Q: The target is an ECF-subfamily RNA polymerase sigma-70 factor from Sphingobacteriaceae: MTSLNSDKILFDKYYKQLCYFAWQMVRDQNLAEDLAQDAFVAYFQRKNTVSIDETAIKSFLYSSVKFSVYNRHRKSLTERKFWQRIGFKETDDVDYEHQIIRAEFMAALAESMAKLPEGCRMVMTMSFVDGLSNDEIASQLALSVNTIKTQKQRGLNFLRKNLRADYFSILFAFFLTTVR

The starting minibinder is: MEKLKALVDLFKLINSDDDDGDDYELPDGLVDLMLHLINIFFTGDDIEDHVEKILDLMKEALEELEKKDDERSKKIYEKLKEAYKEFKEIRDRR

Co-folded model of the target and the binder:
């Protein structure tokens, strides 16, 4: 296995989830992409000192993003005042682990969505990404509500088959921890 | 502390591949509920802000399931009733 080929495989595997992880913290797509890219730059500059163990590489990539975000917050006067007002504190280990798991789930979901037939993917995206009702989707696509329901059934069944049951359990574990 | 145990158990039951997962057609209300929960998760919204919509979807699914006689639909119906009660309690909190 060549160094270049394994670097590409690693990037393809982790880039999207790193983007989602960063986005959760900064809510800016371009900045999130820059942060994810910077994590890979940091990894490649240190590649010969970081273990070839994938778990360690994953931990390095996520830590690099987290560190960059927190450094940006520490240096911004406006951001420091904002975080002080709302009581922001450094992510503890539980919060950090949940954010990683959320990022992994969102990346897997996006990958599975890309495999759907175009019409089905459009309905599913409008439903769960855009939050549109059946009536709103039907109106925008000039289709019947029954057609929209059928496409949702197809899309959800596809996701259930292509996302492991573990991912849905992880999703619902987040809901258990967010309701007190 | 209140938890969404019945909701989680419901979706574990729905996503089980034990004997007929691929052949079973979920009620439209449950499909919409699952997609709405994914939306809440994706946007980072507080689930408590969506309780009325969730209850509406659950009620639609309960009505659909009442019309079915198969054993899996009956199991889902009973667990969905439990989840419905959970969300009514969340709505009733101040």
């Amino acid at each position: 296995m060549t160094s270049l080929n394994s670097d590409k495989i690693l990037f393809d595997k982790y880039y999207k989830q790193l983007c989602y992880f960063a986005w959760q913290m900064v809510r800016d797509q371009n900045l999130a992409e820059d942060l994810a890219q910077d994590a890979f730059v940091a990894y490649f500059q240190r590649k010969n000192t970081v273990s070839i163990d994938e778990t360690a590489i994953k931990s390095f990539l996520y830590s690099s993003v987290k560190f960059s975000v927190y450094n940006r917050h520490r240096k911004s006067l406006t951001e420091r005042k904002f975080w002080q007002r709302i009581g922001f504190k450094e992510t503890d280990d539980v919060d950090y682990e949940h954010q990683i798991i959320r990022a992994e789930f969102m990346a897997a979901l996006a990958e599975s969505m890309a495999k759907l037939p175009e019409g089905c993917r459009m309905v599913m995206t409008m439903s769960f990404v855009d939050g549109l009702s059946n009536d709103e989707i039907a109106s925008q696509l000039a289709l019947s509500v029954n057609t929209i329901k059928t496409q949702k059934q197809r899309g959800l069944n596809f996701l259930r088959k292509n996302l492991r049951a573990d991912y849905f359990s992880i999703l619902f574990a987040f809901f258990l921890t967010t309701v007190r | 502390m209140e938890k969404l145990k019945a909701l989680v158990d419901l979706f574990k039951l729905i996503n089980s591949d034990d004997d007929d997962g691929d052949d079973y057609e979920l009620p439209d209300g449950l499909v919409d509920l699952m997609l709405h929960l994914i939306n809440i998760f994706f946007t980072g919204d507080d689930i408590e802000d969506h309780v009325e919509k969730i209850l509406d979807l659950m009620k639609e699914a309960l009505e659909e399931l009442e019309k079915k006689d198969d054993e899996r639909s009956k199991k889902i119906y009973e667990k969905l009733k439990e989840a419905y009660k959970e969300f009514k309690e969340i709505r009733d909190r101040r």

A: All structures and binding effects here are computed predictions, not measurements.

Q: The binder gets aspartate in place of Met1, which grazes target Arg180, and proline in place of Met34, which rests on target Leu156 and Phe168. Good idea or bad?

A: Bad; predicted binding drops, so the start remains the current lead. Asp1 has no stable contact, and Pro34 keeps only Leu156. Proline probably strains the binder's second helix.

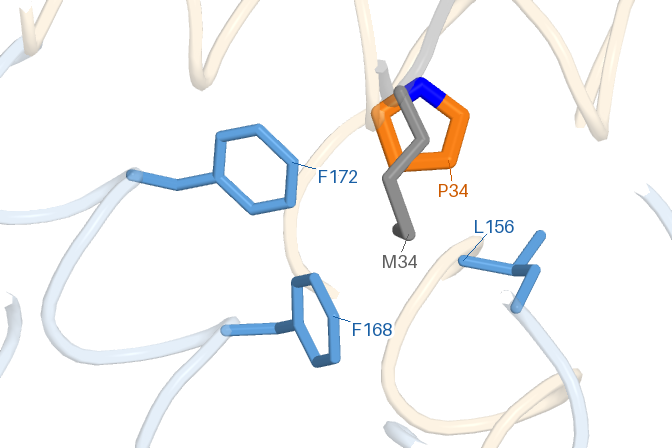
Proline (orange) in place of Met34 (gray), with target Leu156, Phe168 and Phe172 in blue. Only one of the repeated predictions is pictured each time, with dashes for its possible hydrogen bonds; only those that persist from model to model count as bonds in the text.

Q: Next come leucine in place of Glu2, which grazes the target's tail; serine in place of Val31, against target Lys152, Gln153 and Leu156; and proline in place of Asn39, hydrogen-bonded to target Phe128's backbone. Is binding enhanced?

A: No, predicted binding is greatly diminished. No reliable bound arrangement emerges, so helix disruption by proline is only a guess.

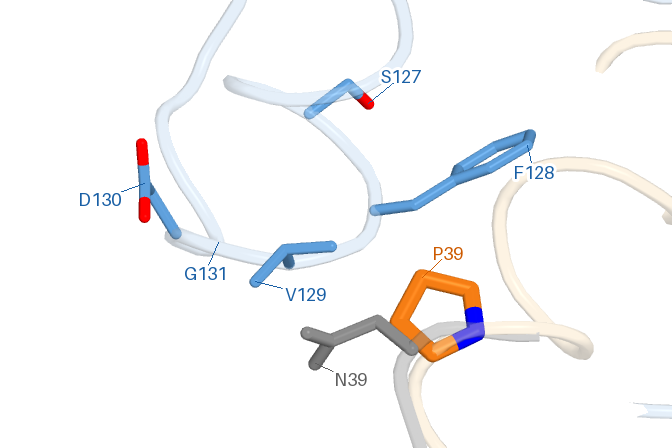
Proline in place of Asn39, beside target Ser127 through Gly131.

Q: Does it cost anything to put tryptophan in place of Val31, phenylalanine in place of Ile38 and leucine in place of Phe42? Ile38 touches target Phe128; Phe42 touches target Met106 and Val129.

A: Yes, much predicted binding is lost. Again the binder cannot be placed reliably; the added bulk may crowd the interface.

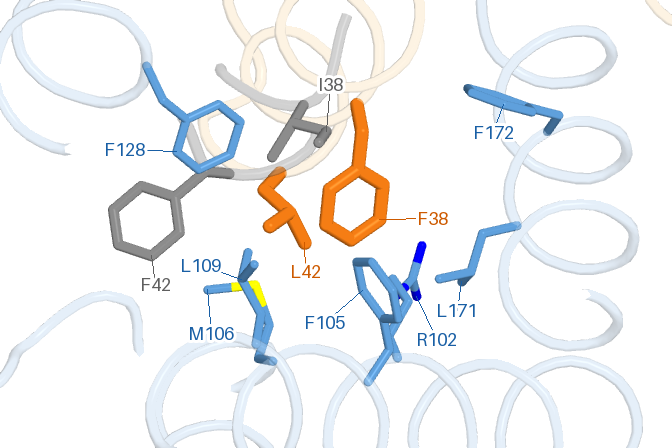
Leucine in place of Phe42 and phenylalanine in place of Ile38, near target Met106 and Phe128.

Q: How do histidine in place of Asn39 and valine in place of Phe42 look, at those same sites?

A: Promising: predicted binding improves, and this becomes the current lead. His39 keeps the backbone bond and adds target Gly131, while Val42 meets target Phe105 and Met106. Either could improve the fit.

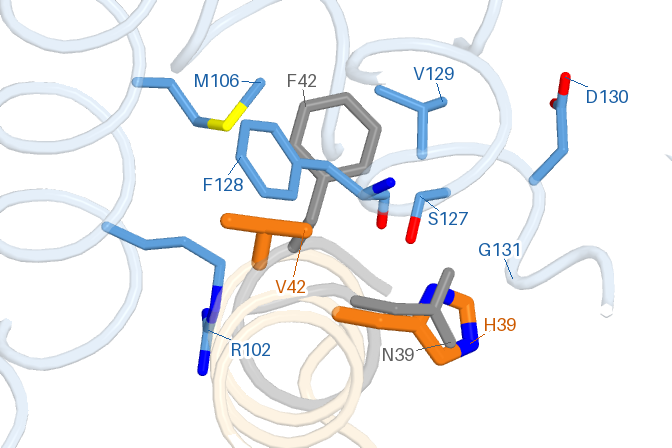
Histidine in place of Asn39 and valine in place of Phe42, near target Met106, Phe128 and Gly131.

Q: Take lysine in place of that His39, and isoleucine in place of Phe41, which contacts target Arg102, Phe105, Leu171 and Phe174. Good idea or bad?

A: Bad; modelled binding drops. Lys39 loses the hydrogen bond, and Ile41 trades packing against target Arg102 and Phe174 for Phe172. Both losses may matter.

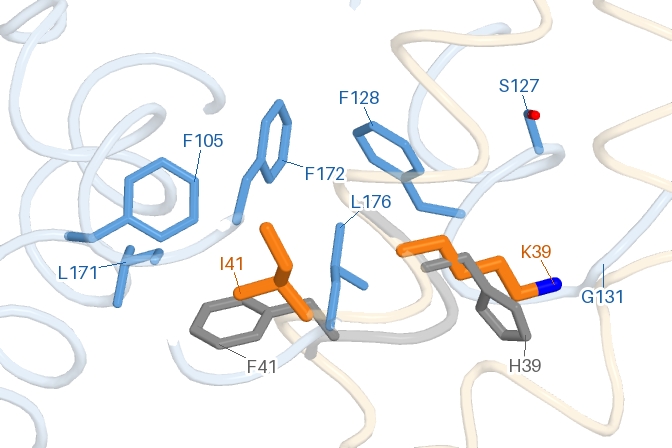
Isoleucine in place of Phe41 and lysine in place of His39, near target Phe105 and Phe128.

Q: Is binding enhanced by histidine in place of Asn15, phenylalanine in place of Asp17 and leucine in place of Phe41? Asn15 hydrogen-bonds to target Arg160; Asp17 pairs with target Arg164.

A: No, it is predicted to be essentially unaltered, and the current lead stays. Both polar links go, but binder Asp18 pairs with Arg160. Leu41 keeps the ring's partners, suggesting leucine can fill that hydrophobic site.

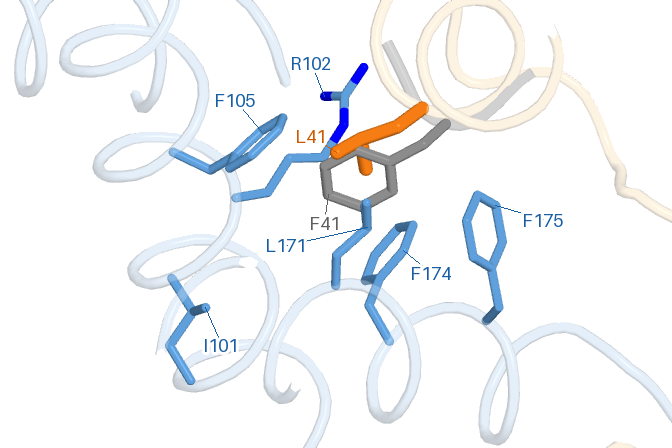
Leucine in place of Phe41, among target Arg102, Phe105, Leu171 and Phe174.

Q: Consider lysine in place of Val8, against target Phe172 and Leu176; phenylalanine in place of Leu26, a loop residue touching target Gln153 and Arg160; and histidine in place of Leu35, against target Met124 and Lys152. Any cost?

A: No, it gains predicted binding and becomes the current lead. Lys8 retains Phe172, and Phe26 keeps both partners. His35 adds packing and hydrogen-bonds to target Ser127 and Lys152's backbone. Its polar ring plausibly suits this partly polar site, though its contribution isn't isolated.

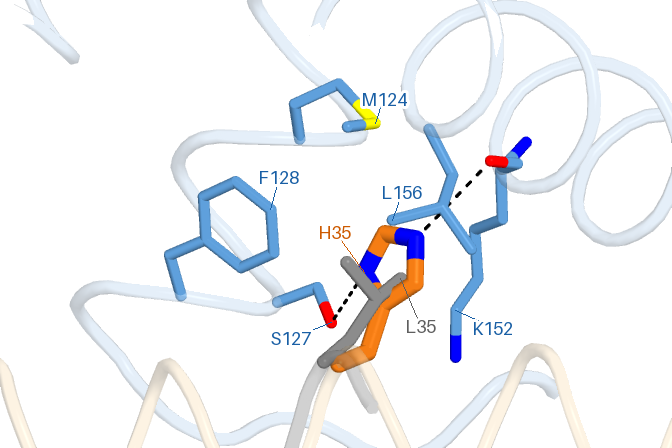
Histidine in place of Leu35, among target Met124, Ser127, Phe128 and Lys152.

Q: How does this look: valine in place of Leu4, against target Phe172, Leu176 and Val179; isoleucine in place of Phe26, against target Arg160; and arginine in place of Met34, against target Leu156?

A: Very poor; computed binding deteriorates sharply. Val4 keeps only Leu176, Ile26 loses Arg160, and Arg34 brings positive charge near that arginine. Lost packing and repulsion probably combine.

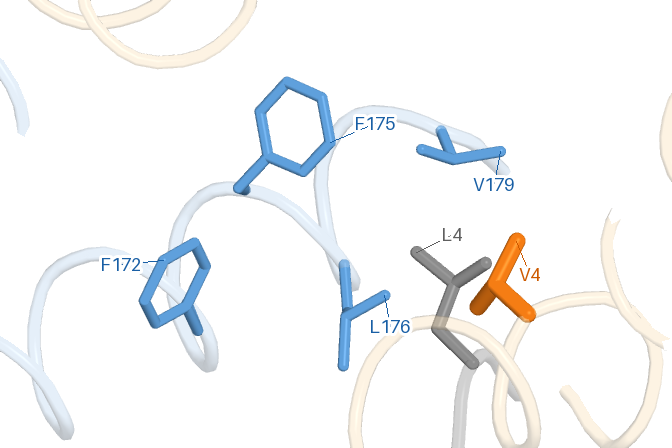
Valine in place of Leu4, near target Phe172, Leu176 and Val179.

Q: Leucine in place of Ile38, on target Phe128, and serine in place of Asp45, which skims target Phe174 and Thr178: good idea or bad?

A: Neither, really. Predicted binding holds steady, and the current lead stays. Both positions keep their contacts, so these changes seem tolerated.

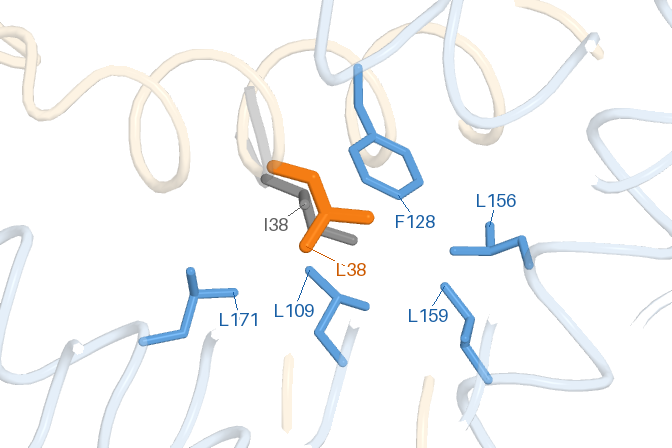
Leucine in place of Ile38, near target Leu109, Phe128 and Leu156.

Q: Is binding enhanced by isoleucine in place of Phe26, arginine in place of His39 and lysine in place of Arg93? The originals hydrogen-bond to target Gln153, Phe128 and Arg180, respectively.

A: No, diminished in the prediction. Arg39 bonds to the backbones of target Phe128 and Val129, but Ile26 leaves target Arg160 and Lys93 loses its bond, which may outweigh that gain.

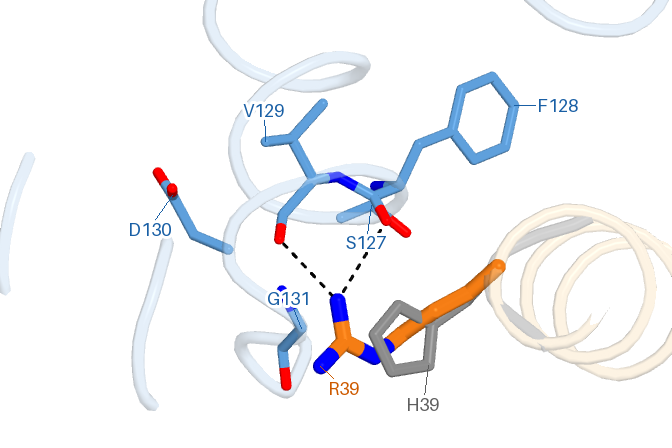
Arginine in place of His39, beside target Phe128, Val129 and Gly131.

Q: Is there a cost to methionine in place of Asn15, on target Phe168, with proline in place of Ile47, on target Phe175?

A: No cost; predicted binding holds, and the current lead stays. Met15 adds target Arg160, and Pro47 adds target Phe174, Thr178 and Val179. Contacts lost nearby may offset these.

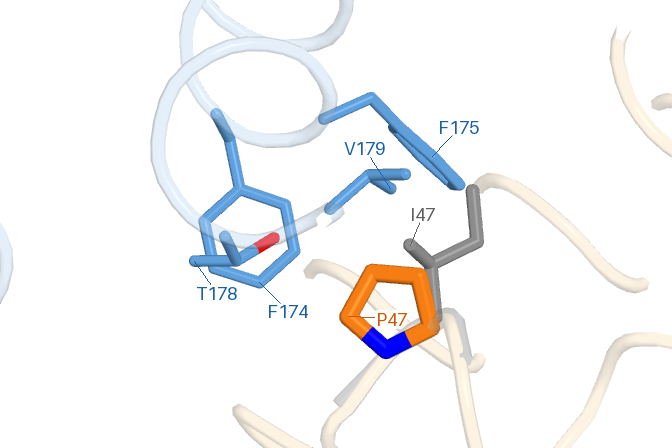
Proline in place of Ile47, near target Phe174, Phe175, Thr178 and Val179.

Q: How about alanine in place of Lys3, bonded to target Arg180's backbone; tyrosine in place of Phe26, on target Arg160; and isoleucine in place of Val31, on target Lys152, Gln153 and Leu156?

A: Poor; modelled binding deteriorates. Ile31 keeps its partners, but the Arg180 bond and Arg160 packing disappear, perhaps explaining the decline.

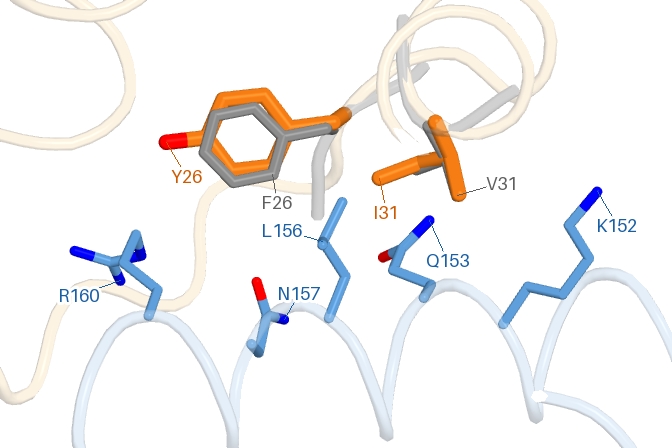
Isoleucine in place of Val31 and tyrosine in place of Phe26, near target Gln153, Leu156 and Arg160.

Q: Now tryptophan in place of Leu4, on the target's last helix and tail, with leucine in place of Ile38 and methionine in place of His39, both on target Phe128. Good idea or bad?

A: Bad; predicted binding drops steeply. Trp4 loses target Phe172, and Met39 cannot supply histidine's hydrogen bond. Leu38 is tolerated in an earlier design, making the other two likelier causes.

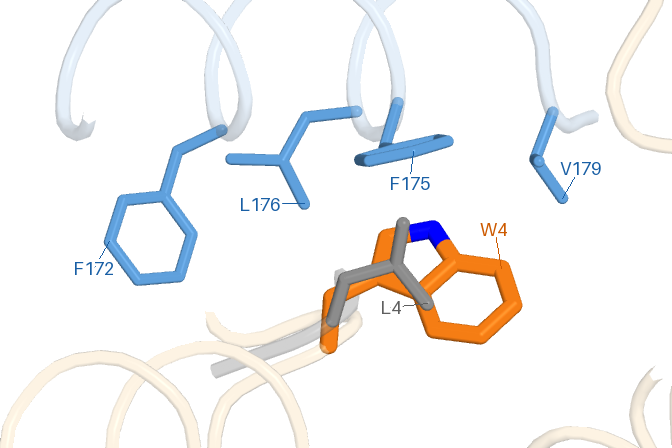
Tryptophan in place of Leu4, near target Phe172, Leu176 and Val179.

Q: Is binding enhanced by lysine in place of Met34, on target Leu156, and isoleucine in place of His35, bonded to target Ser127 and Lys152?

A: No, it is predicted to diminish. Both still pack, but Ile35 makes neither hydrogen bond, and lysine may be unwelcome beside a hydrophobic residue.

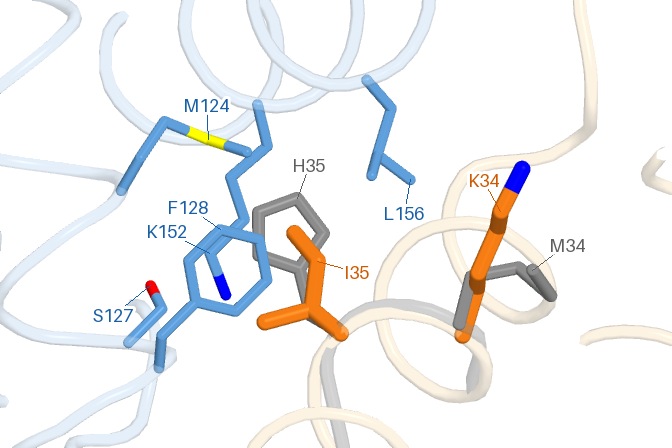
Isoleucine in place of His35 and lysine in place of Met34, near target Ser127, Lys152 and Leu156.

Q: In the loops, take arginine in place of Met1, which lacks stable contacts; tryptophan in place of Asp17, now paired with target Arg160; and tryptophan in place of Gly44, which skims target Arg102 and Phe174. Any cost?

A: None; computed binding holds, and the current lead stays. Arg1 remains free, Trp17 bonds to Arg160 through its backbone, and Trp44 covers target His98, Arg102 and Phe174. Binder Asp19 takes over the salt bridge, possibly compensating.

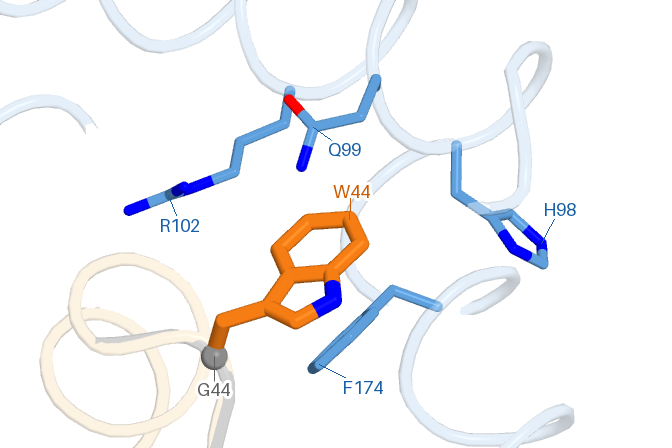
Tryptophan in place of Gly44, near target His98, Arg102 and Phe174.

Q: How do isoleucine in place of Leu4, phenylalanine in place of Ile38 and arginine in place of Phe41 look? The originals' target partners include Phe172, Phe128 and Phe105, respectively.

A: Poor; predicted binding deteriorates. Ile4 trades Phe172 for target Phe175, Phe38 reaches more hydrophobic residues, and Arg41 keeps the ring's partners. Burying its charge could outweigh the added packing.

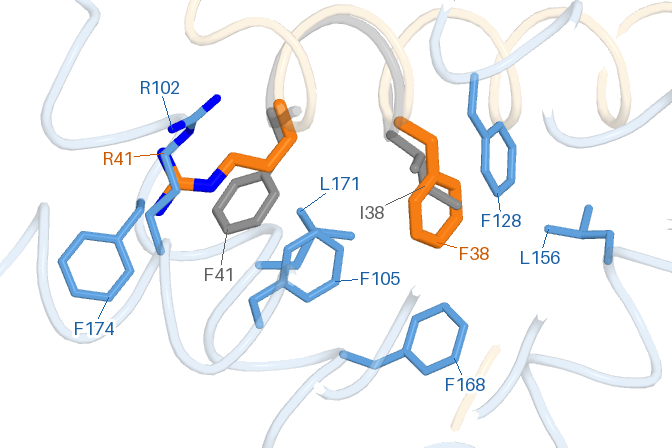
Arginine in place of Phe41 and phenylalanine in place of Ile38, among target Phe105, Phe128 and Leu171.

Q: Take arginine in place of Asn15, on target Phe168; serine in place of Asp23, without stable contacts; and tyrosine in place of Val31, on target Lys152, Gln153 and Leu156. Good idea or bad?

A: Bad; expected binding drops. Arg15 loses Phe168, and Ser23 stays free. Tyr31 bonds to target Asn157 but leaves Lys152, suggesting the ring fits poorly in valine's space.

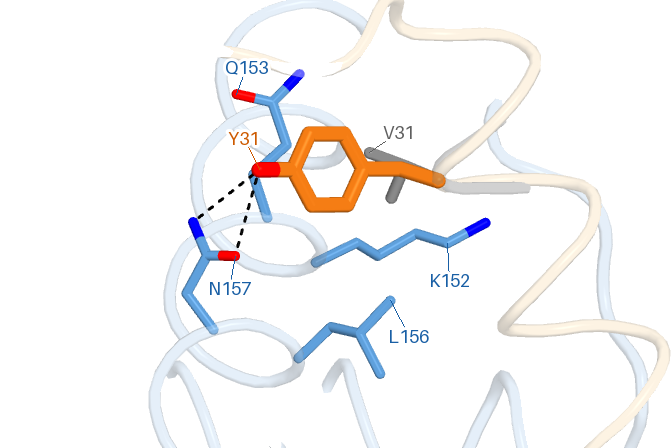
Tyrosine in place of Val31, near target Lys152 and Asn157.

Q: Is binding enhanced by that tyrosine in place of Val31 alongside isoleucine in place of Leu7, which grazes target Phe172 and Phe175?

A: No, predicted binding is greatly diminished. Tyr31 makes the same trade, Ile7 only skims target Leu176, and binder Leu4 and Phe11 lose packing. Bulk at position 31 may shift the binder.

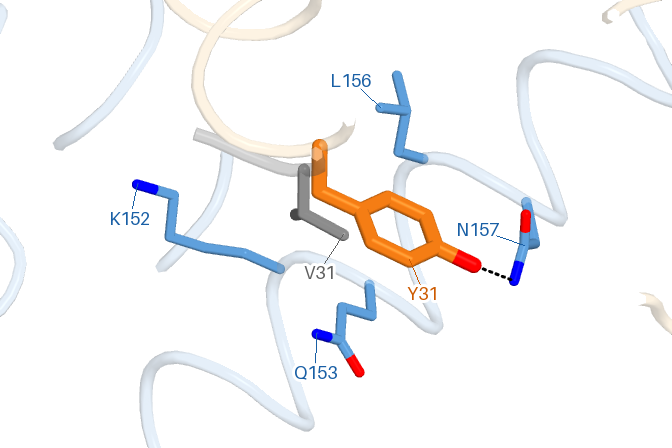
Tyrosine in place of Val31, with target Lys152, Gln153, Leu156 and Asn157.

Q: Which design comes out best?

A: The one carrying His39 and Val42, then Lys8, Phe26 and His35, predicted to bind far better than the start: MEKLKALKDLFKLINSDDDDGDDYEFPDGLVDLMHHLIHIFVTGDDIEDHVEKILDLMKEALEELEKKDDERSKKIYEKLKEAYKEFKEIRDRR

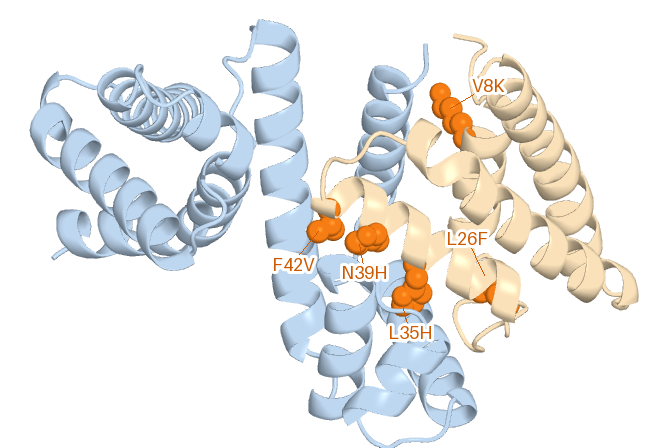
The final complex, with the target pale blue, the binder pale orange and substituted side chains as orange spheres.

Q: What does this target want from a binder?

A: The predictions favor a second helix combining hydrophobic packing with well-placed hydrogen bonds. That means compact Val31 and uncharged Met34 against target Leu156, histidines at 35 and 39 bonding around target Ser127 and Phe128, isoleucine or leucine at 38, phenylalanine or leucine at 41, and valine at 42. Binder Asp28 and Asp32 complement target Lys149 and Lys152.

Beyond that helix, they favor binder Leu4 and Phe11 against the target's hydrophobic last helix, and binder Phe26 against target Arg160. Because substitutions come in groups, individual preferences are inferences. The predictions disfavor designs with proline in the second helix, large rings at 31, or positive charge at 34 or 41.